# Designing a helical minibinder against S-adenosylmethionine decarboxylase

The most distinctive residue at this site is a loop serine, the one that becomes the pyruvoyl cofactor when bacterial S-adenosylmethionine decarboxylase proenzyme matures. Beside it lies a sheet bearing valines, histidines and aromatic rings.

Target: MEVLGRHLLVELFSCDVKVLDDLSAIEAFMKEAARVSRATIVESVFHRFQPHGISGVVVVAESHLAIHTWPEHGYAAVDFFTCGADIDYWRAHDYLKQAFAAGDSEVKEIERGGERDAAGRLGRRKQREFG

Starting binder: GEEERRRVLRQIAELMVEFIRPVFEFAEMGDPEDQEFAMEEYLDMSEDFHDYLQAGDLEALEEFKRELREELARMREMVEEKRRQS

Here is the predicted structure of the unmutated complex.
């Protein structure tokens, strides 16, 4: 069974500003989002940035979830990369929307496959990117 | 083994968290073309990590870590150049 990559970007708007700046809460929420989507967590890293905002990555067995928050704008961006047909990223979306008390959300599927080699090496893109 | 793989994955996660900041900072200082570039760089990094995880071996992950460190340095320099122009 070959896994077709789907890159999903979740944007959360009008979130609770205090939650968006609460590192321990965000870590807990992102880990739970991974669990409700049936992913197995391997590692996670979350950093607070000055003056505001938190970025974090949850590494799961076959991919990752990432979040970046802008408390000053009430906004968070979360991205997932699907590894298979049975990963329910909508459960993660619904959970996170509630956890961050987002007033609105958008989910975008990013079409990025097809033009990259199987390893997706960064160097090849940069080699063709600028003169 | 498994312990070394987890160590490398944690190092990659640290670099990814560090990479995100200059990418979005560059976008915030830029015009729409710069914003599109920054988004593409972020999405490329995210897709690359996914692909390297699918490949699964430690050598591939070490290579991704090296490439990500180089890309982080490039993004930081691009941010600094933008600041000098303003």
């Amino acid at each position: 069974m070959e896994v077709l990559g789907r890159h999903l970007l979740v944007e959360l708007f009008s979130c609770d500003v205090k939650v968006l700046d609460d590192l321990s809460a965000i870590e807990a929420f992102m880990k739970e989002a991974a669990r409700v989507s049936r992913a197995t967590i391997v590692e996670s890293v979350f950093h607070r940035f000055q003056p505001h905002g938190i970025s974090g990555v949850v590494v799961v067995a076959e991919s990752h979830l990432a979040i970046h928050t802008w408390p000053e704008h009430g906004y968070a961006a979360v991205d997932f990369f699907t590894c298979g047909a049975d990963i329910d990223y909508w459960r993660a979306h619904d959970y996170l929307k509630q956890a961050f008390a987002a007033g609105d959300s958008e989910v975008k599927e990013i079409e990025r496959g097809g033009e990259r080699d199987a390893a997706g090496r960064l160097g090849r893109r940069k080699q063709r990117e600028f003169g | 083994g498994e312990e070394e793989r987890r160590r490398v994955l944690r190092q990659i996660a640290e670099l990814m968290v560090e990479f995100i900041r200059p990418v979005f900072e560059f976008a915030e200082m830029g015009d729409p073309e710069d914003q599109e570039f920054a988004m593409e760089e972020y999405l490329d990094m995210s897709e690359d990590f996914h692909d390297y995880l699918q490949a699964g071996d430690l050598e591939a992950l070490e290579e991704f870590k090296r490439e990500l460190r180089e890309e982080l340095a490039r993004m930081r320099e691009m941010v600094e150049e933008k600041r000098r122009q303003s």

All structures and binding outcomes here are predictions drawn from modelled interfaces, not measurements.

The 86-residue binder lays helix 1 across target V45 and V57, and helix 2 near H64, F81 and R112. Each variant is compared with the reference, the best design so far. Edited positions belong to the binder, and the residues they touch belong to the target.

## Variant 1

The edits are L to F at position 43, E to Y at 47 and Q to P at 54. L43 touches H7 and I110, E47 meets F81 and pairs with R112, and Q54 hydrogen-bonds to the E62 backbone.

Predicted binding is greatly reduced, so the starting design remains the reference. F43 adds contact with L9, but the salt bridge and hydrogen bond disappear. Proline may also distort helix 2.

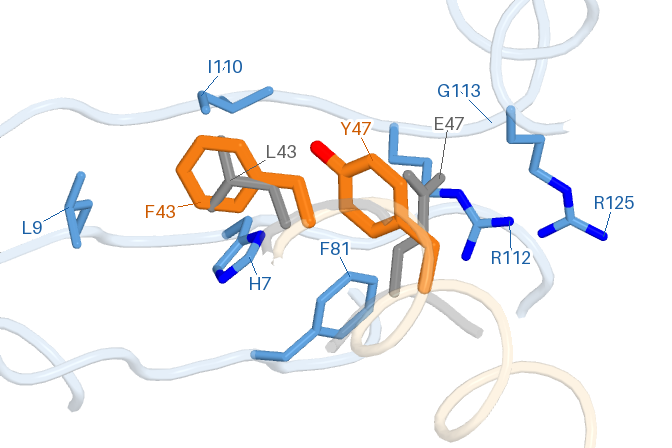
E to Y at 47 and L to F at 43 near H7, F81 and R112, with old side chains gray, new ones orange and target residues blue. Each close-up shows one of several predicted models, with close polar atoms joined by dashes; the text counts only contacts that most of the models share.

## Variant 2

Next come E to M at position 14, D to S at 51 and R to M at 74. E14 touches V45 and hydrogen-bonds to H47, D51 grazes A118 and A119, and R74 has no stable partner.

This variant is inferior by the score and is dropped. M14 keeps V45 but loses the H47 bond, a plausible cost, and binder H50 loses its bond to target S63.

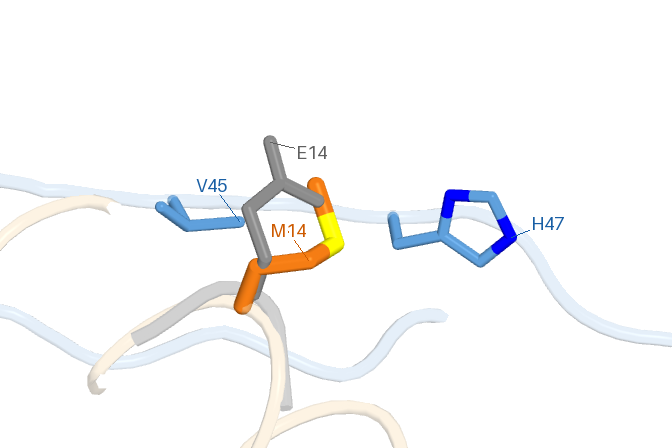
E to M at 14, beside V45 and H47.

## Variant 3

This variant combines D to N at position 48, L to F at 53 and F to H at 64. D48 engages G120 through L122, L53 lies against E62 and S63, and F64 brushes L122.

The set is predicted to be very damaging. F53 finds V59, A61 and E62, but N48 and H64 largely release the target's C-terminal helix, which may outweigh that.

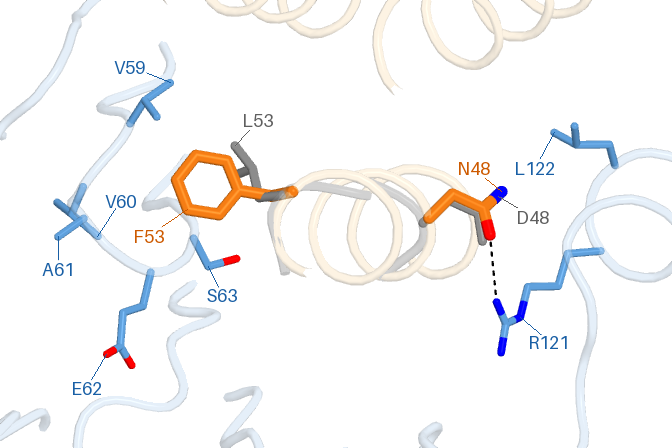
D to N at 48 and L to F at 53, with V59, E62 and L122.

## Variant 4

Here we have A to D at position 13, V to A at 17 and D to E at 48. A13 rests on V45 and V57, V17 spans those plus H47, F49, S55 and G56, and D48 holds the G120–L122 segment.

These edits are expected to reduce affinity sharply. The binder shifts, D13 moves to S55 and G56, A17 reaches only F49 and H68, and E48 disengages. Adding charge while removing hydrophobic bulk probably suits this valine patch poorly.

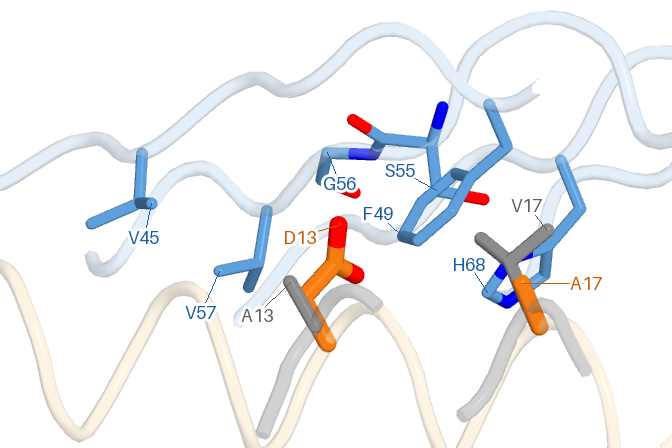
V to A at 17 and A to D at 13 near V45 and V57, with the old binder overlaid on the new pose.

## Variant 5

The edits are R to F at position 6, L to D at 43 and D to L at 51. Binder R6 engages V42 and E43, L43 touches H7 and I110, and D51 skims A118 and A119.

Predicted binding falls steeply. The binder docks differently, with F6 on H47 and D43 bonding to H7 and R112. Losing the charge pair with E43 may help unseat helix 1.

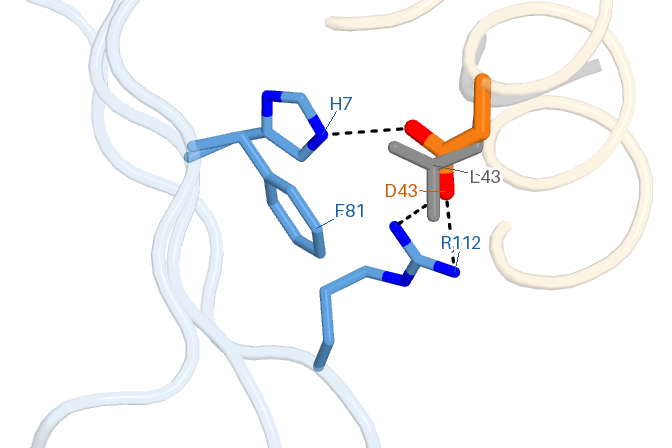
L to D at 43 near H7 and R112, with the old binder overlaid on the new pose.

## Variant 6

Consider R to P at position 6, E to K at 14 and Q to N at 54. The original residues bond to E43, H47 and the E62 backbone, respectively.

The variant is far inferior by the score. The model cannot place it reliably, so its contacts offer no explanation.

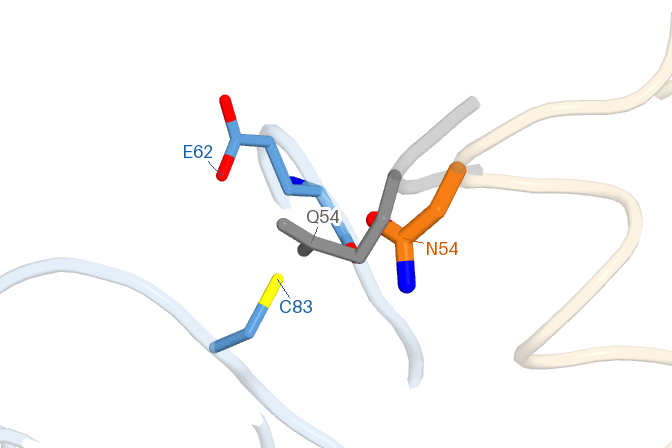
Q to N at 54, with E62 and C83.

## Variant 7

Next are R to K at position 21, Y to A at 42 and L to D at 68. R21 meets F49 and the Q50 backbone, Y42 hydrogen-bonds to D79, and L68 grazes L122.

A large loss of affinity is expected. The binder adopts another pose, with K21 at E43 and A42 away from D79. Removing the tyrosine anchor could contribute, as could charging a position that may support the binder's core.

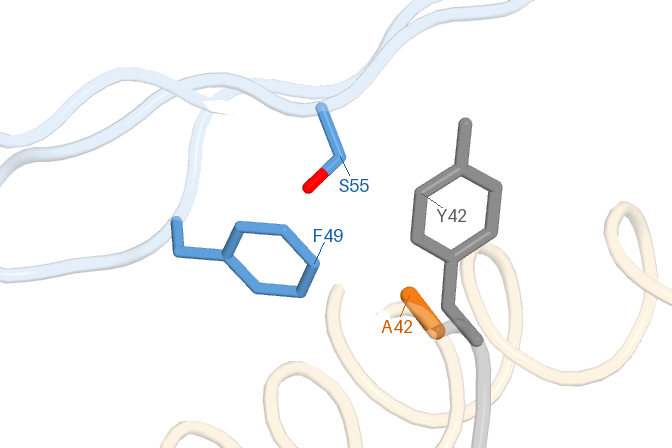
Y to A at 42 near F49 and S55, with the old binder overlaid on the new pose.

## Variant 8

This set is A to Y at position 13, Y to R at 52 and E to D at 67. A13 sits on V45 and V57, Y52 has no stable partner, and E67 brushes L122.

Predicted binding is much reduced. Y13 reaches E43, V45 and V59, while binder R6 and R10 lose contacts along that strand. The ring may wedge helix 1 away.

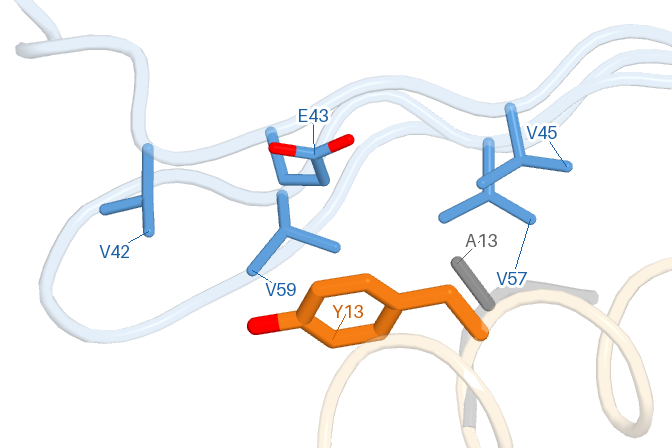
A to Y at 13, among E43, V45 and V59.

## Variant 9

The edits are M to L at position 16, Y to I at 42 and L to M at 43. M16 touches V57 and H64, Y42 bonds to D79, and L43 meets H7 and I110.

Together they are predicted to be highly damaging, and the starting design still stands. The pose shifts, L16 only skims V57, I42 loses D79 and M43 keeps just I110. The replacements are all hydrophobic, but apparently lack the right reach or polar tip.

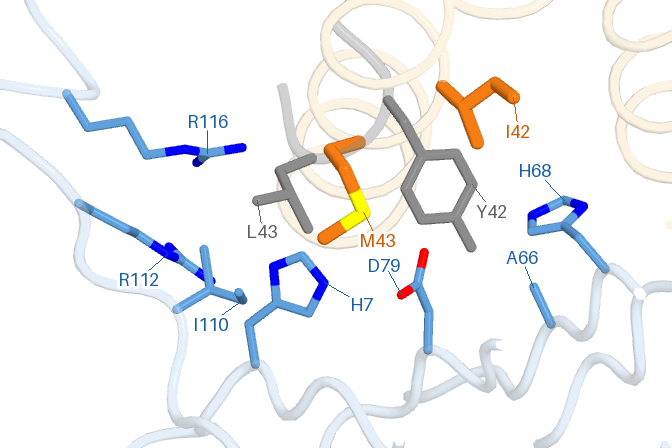
L to M at 43 and Y to I at 42, with H7, D79 and I110.

## Variant 10

Now take S to H at position 46, E to W at 47 and Q to M at 54. S46 hydrogen-bonds to H7, H64 and D79, E47 meets F81 and R112, and Q54 bonds to the E62 backbone.

Predicted binding is improved, and all three edits enter the reference. In a shifted pose, H46 keeps the H64 bond and adds F81, W47 covers G5, R6, H7, F81 and R112, and M54 reaches C83. Broader packing seems to repay the lost polar contacts, though no edit is tested alone.

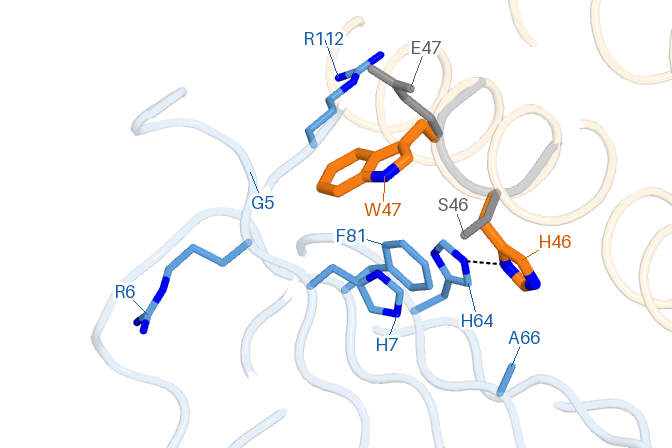
E to W at 47 and S to H at 46 near H7, H64 and F81, with the old binder overlaid on the new pose.

## Variant 11

The edits are R to A at position 21, F to Y at 24 and L to Y at 53. In the reference, R21 touches F49, F24 meets H68, W70 and L122, and L53 lies against E62 and S63.

This combination is expected to enhance affinity and becomes the reference. A21 retains F49, Y24 hydrogen-bonds to R121, and Y53 lies along V59, V60 and S63, bonding to the V60 backbone. The shifted pose also brings binder H50 and D51 against the target's N terminus. The new hydroxyls may matter, since phenylalanine makes neither bond.

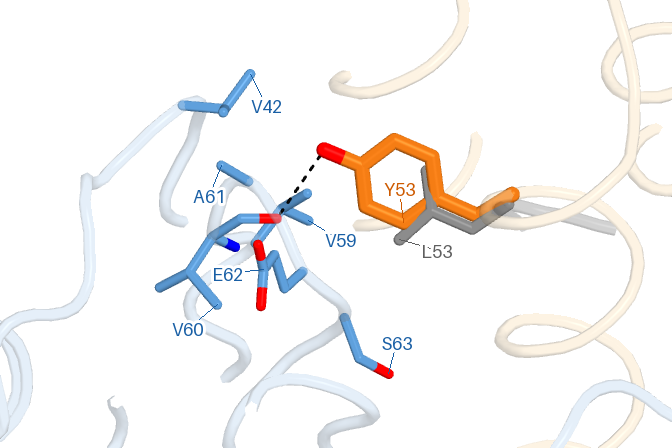
L to Y at 53, beside V59, V60 and S63.

## Variant 12

Next come R to K at position 10, D to N at 44 and R to E at 74. R10 pairs with E43 and bonds to the S44 backbone, while the other two have no stable partners.

Predicted binding is essentially unchanged, and the reference is kept. K10 still touches E43 without either polar link, and N44 grazes R125. Those links appear dispensable here.

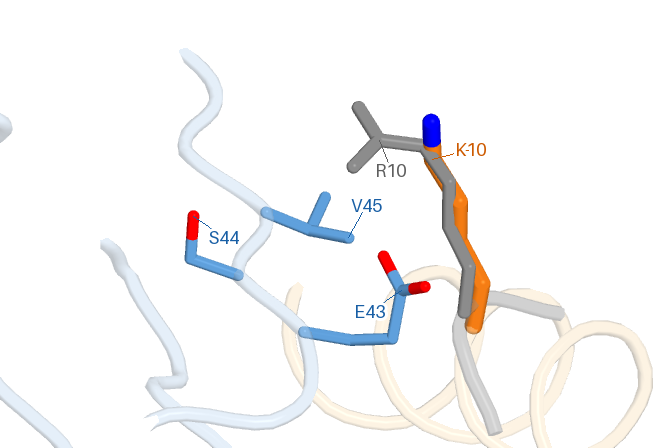
R to K at 10, with E43 and S44.

## Variant 13

This variant has V to Y at position 17, H to L at 46 and W to F at 47. V17 nestles among V45, H47 and S55–V57, H46 engages H64 and F81, and W47 spans G5–H7, F81 and R112.

It is far inferior by the score. No trustworthy pose emerges, so the cause is unresolved, although tyrosine could crowd the valine's niche.

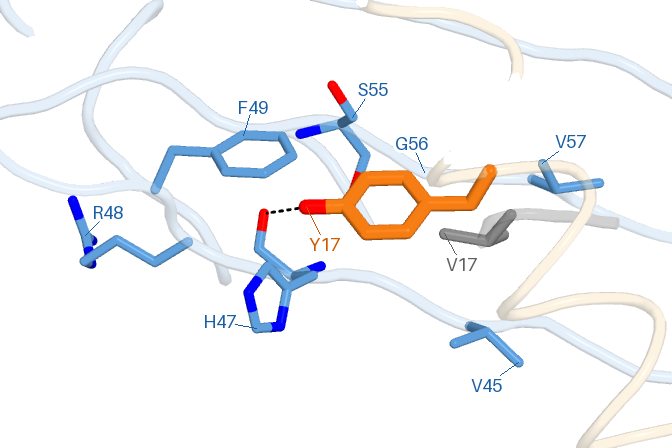
V to Y at 17, with V45, H47 and V57.

## Variant 14

Here the edits are E to S at position 14, A to P at 21 and W to E at 47. E14 touches V45, A21 touches F49, and W47 covers G5–H7, F81 and R112.

Predicted binding is reduced. S14 only brushes V45, and P21 keeps F49. E47 regains its R112 salt bridge but leaves G5–H7, and the shifted binder loses N-terminal target contacts. The charge pair seems a poor substitute for the indole, though proline may contribute.

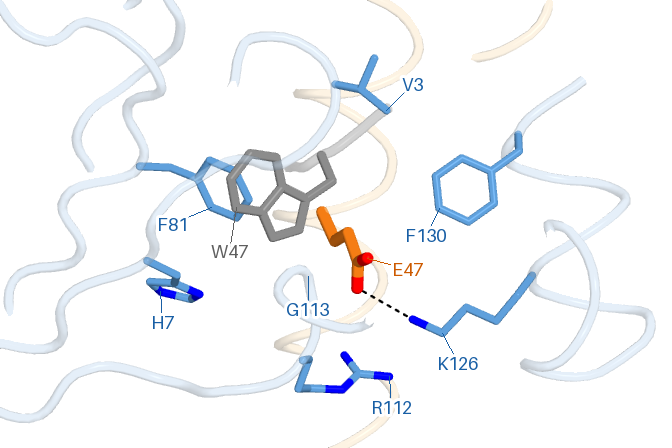
W to E at 47, near H7, F81 and R112.

## Variant 15

Consider A to D at position 13, I to L at 20 and Y to R at 42. A13 meets V45, I20 rests against S55 and H68, and Y42 bonds to D79.

The set is predicted to be severely damaging. R42 forms a salt bridge with D79, but L20 loosens and the pose shifts. D13 lies against V45 and V57, where burying a carboxylate is probably costly.

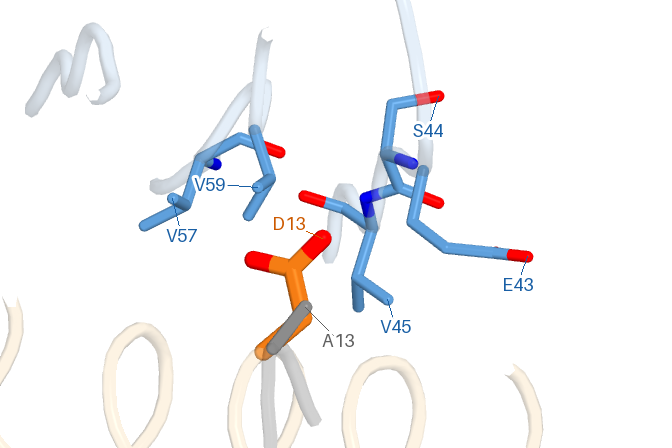
A to D at 13, beside V45 and V57.

## Variant 16

The edits are A to V at position 13, A to E at 21 and D to S at 51. The alanines touch V45 and F49, respectively, while D51 engages E2, the V3 backbone and R112.

They are expected to reduce affinity. The pose shifts, V13 adds E43 and V57, and E21 keeps F49. However, S51 disengages and binder H50 loses V3, L4 and S63, suggesting that this polar network matters.

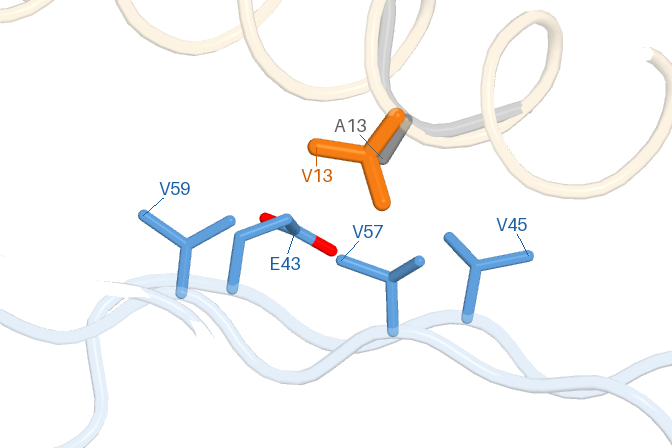
A to V at 13 near V45 and V57, with the old binder overlaid on the new pose.

## Variant 17

Next are A to G at position 13, D to P at 44 and A to D at 55. A13 meets V45, D44 has no stable partner, and A55 skims M1 and V3.

Predicted binding drops heavily. G13 nearly loses V45, and the shifted binder sheds contacts with E2, V3 and L4. Glycine and proline may each destabilize their helix.

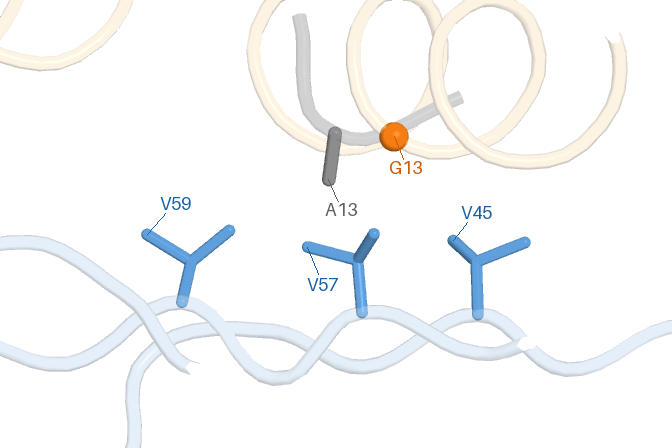
A to G at 13, with V45, V57 and V59.

## Variant 18

This set is Q to R at position 35, W to E at 47 and M to R at 54. Q35 touches L122, W47 covers G5–H7, F81 and R112, and M54 sits among V3, E62, S63 and C83.

The variant is inferior by the score. In the shifted pose, E47 pairs with R112 and R121, R35 disengages, and R54 only grazes L4 and C83. Again, salt bridges apparently fail to replace packing.

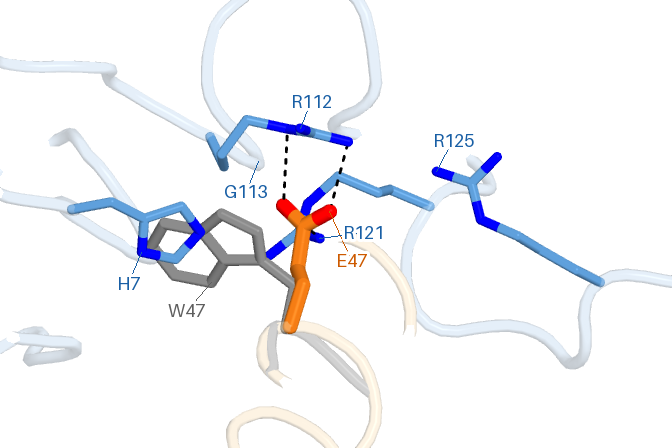
W to E at 47 near R112 and R121, with the old binder overlaid on the new pose.

## Variant 19

The edits are R to D at position 10, V to T at 17 and L to R at 43. R10 pairs with E43, V17 fills its niche between V45 and V57, and L43 touches R116.

Predicted binding is greatly reduced, and the reference stays. The binder docks differently, with D10 away from E43, T17 at F49 and S55, and R43 at H7 and I110. Repulsion from E43 and a more polar residue at 17 are plausible causes.

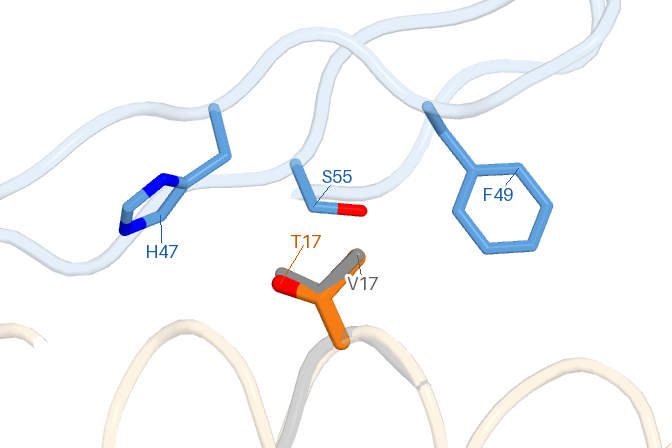
V to T at 17 near F49 and S55, with the old binder overlaid on the new pose.

## What this target wants

The best design is variant 11, which includes the edits of variant 10. Its modelled interface is confident, and it is far superior to the start by the score.

Final binder: GEEERRRVLRQIAELMVEFIAPVYEFAEMGDPEDQEFAMEEYLDMHWDFHDYYMAGDLEALEEFKRELREELARMREMVEEKRRQS

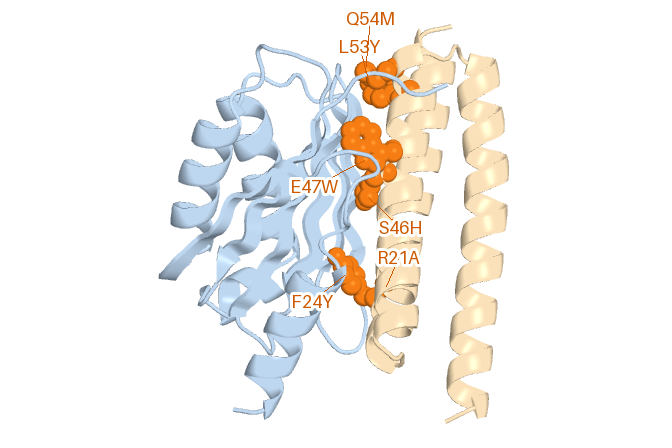
The final complex, with the target pale blue, the binder pale orange and side chains that differ from the start as orange spheres.

Edits always come in groups, so individual preferences are inferences. On helix 1, the predictions favor compact nonpolar residues over the target's valine patch: alanine at 13 and valine at 17. Basic residues at 6 and 10 suit target E43, with lysine tolerated at 10. Tyrosine at 24 combines ring packing with a bond to target R121.

On helix 2, they favor rings that cover surface and can also hydrogen-bond: Y42 at target D79, H46 at H64, W47 across G5–H7 and F81, and Y53 at V59 and V60. Binder H50, D51 and M54 hold the target's N terminus, with H50 and M54 also meeting the S63 loop.

The predictions argue against charge or extra bulk on the valine patch, proline within the helices, and trading broad packing for a salt bridge.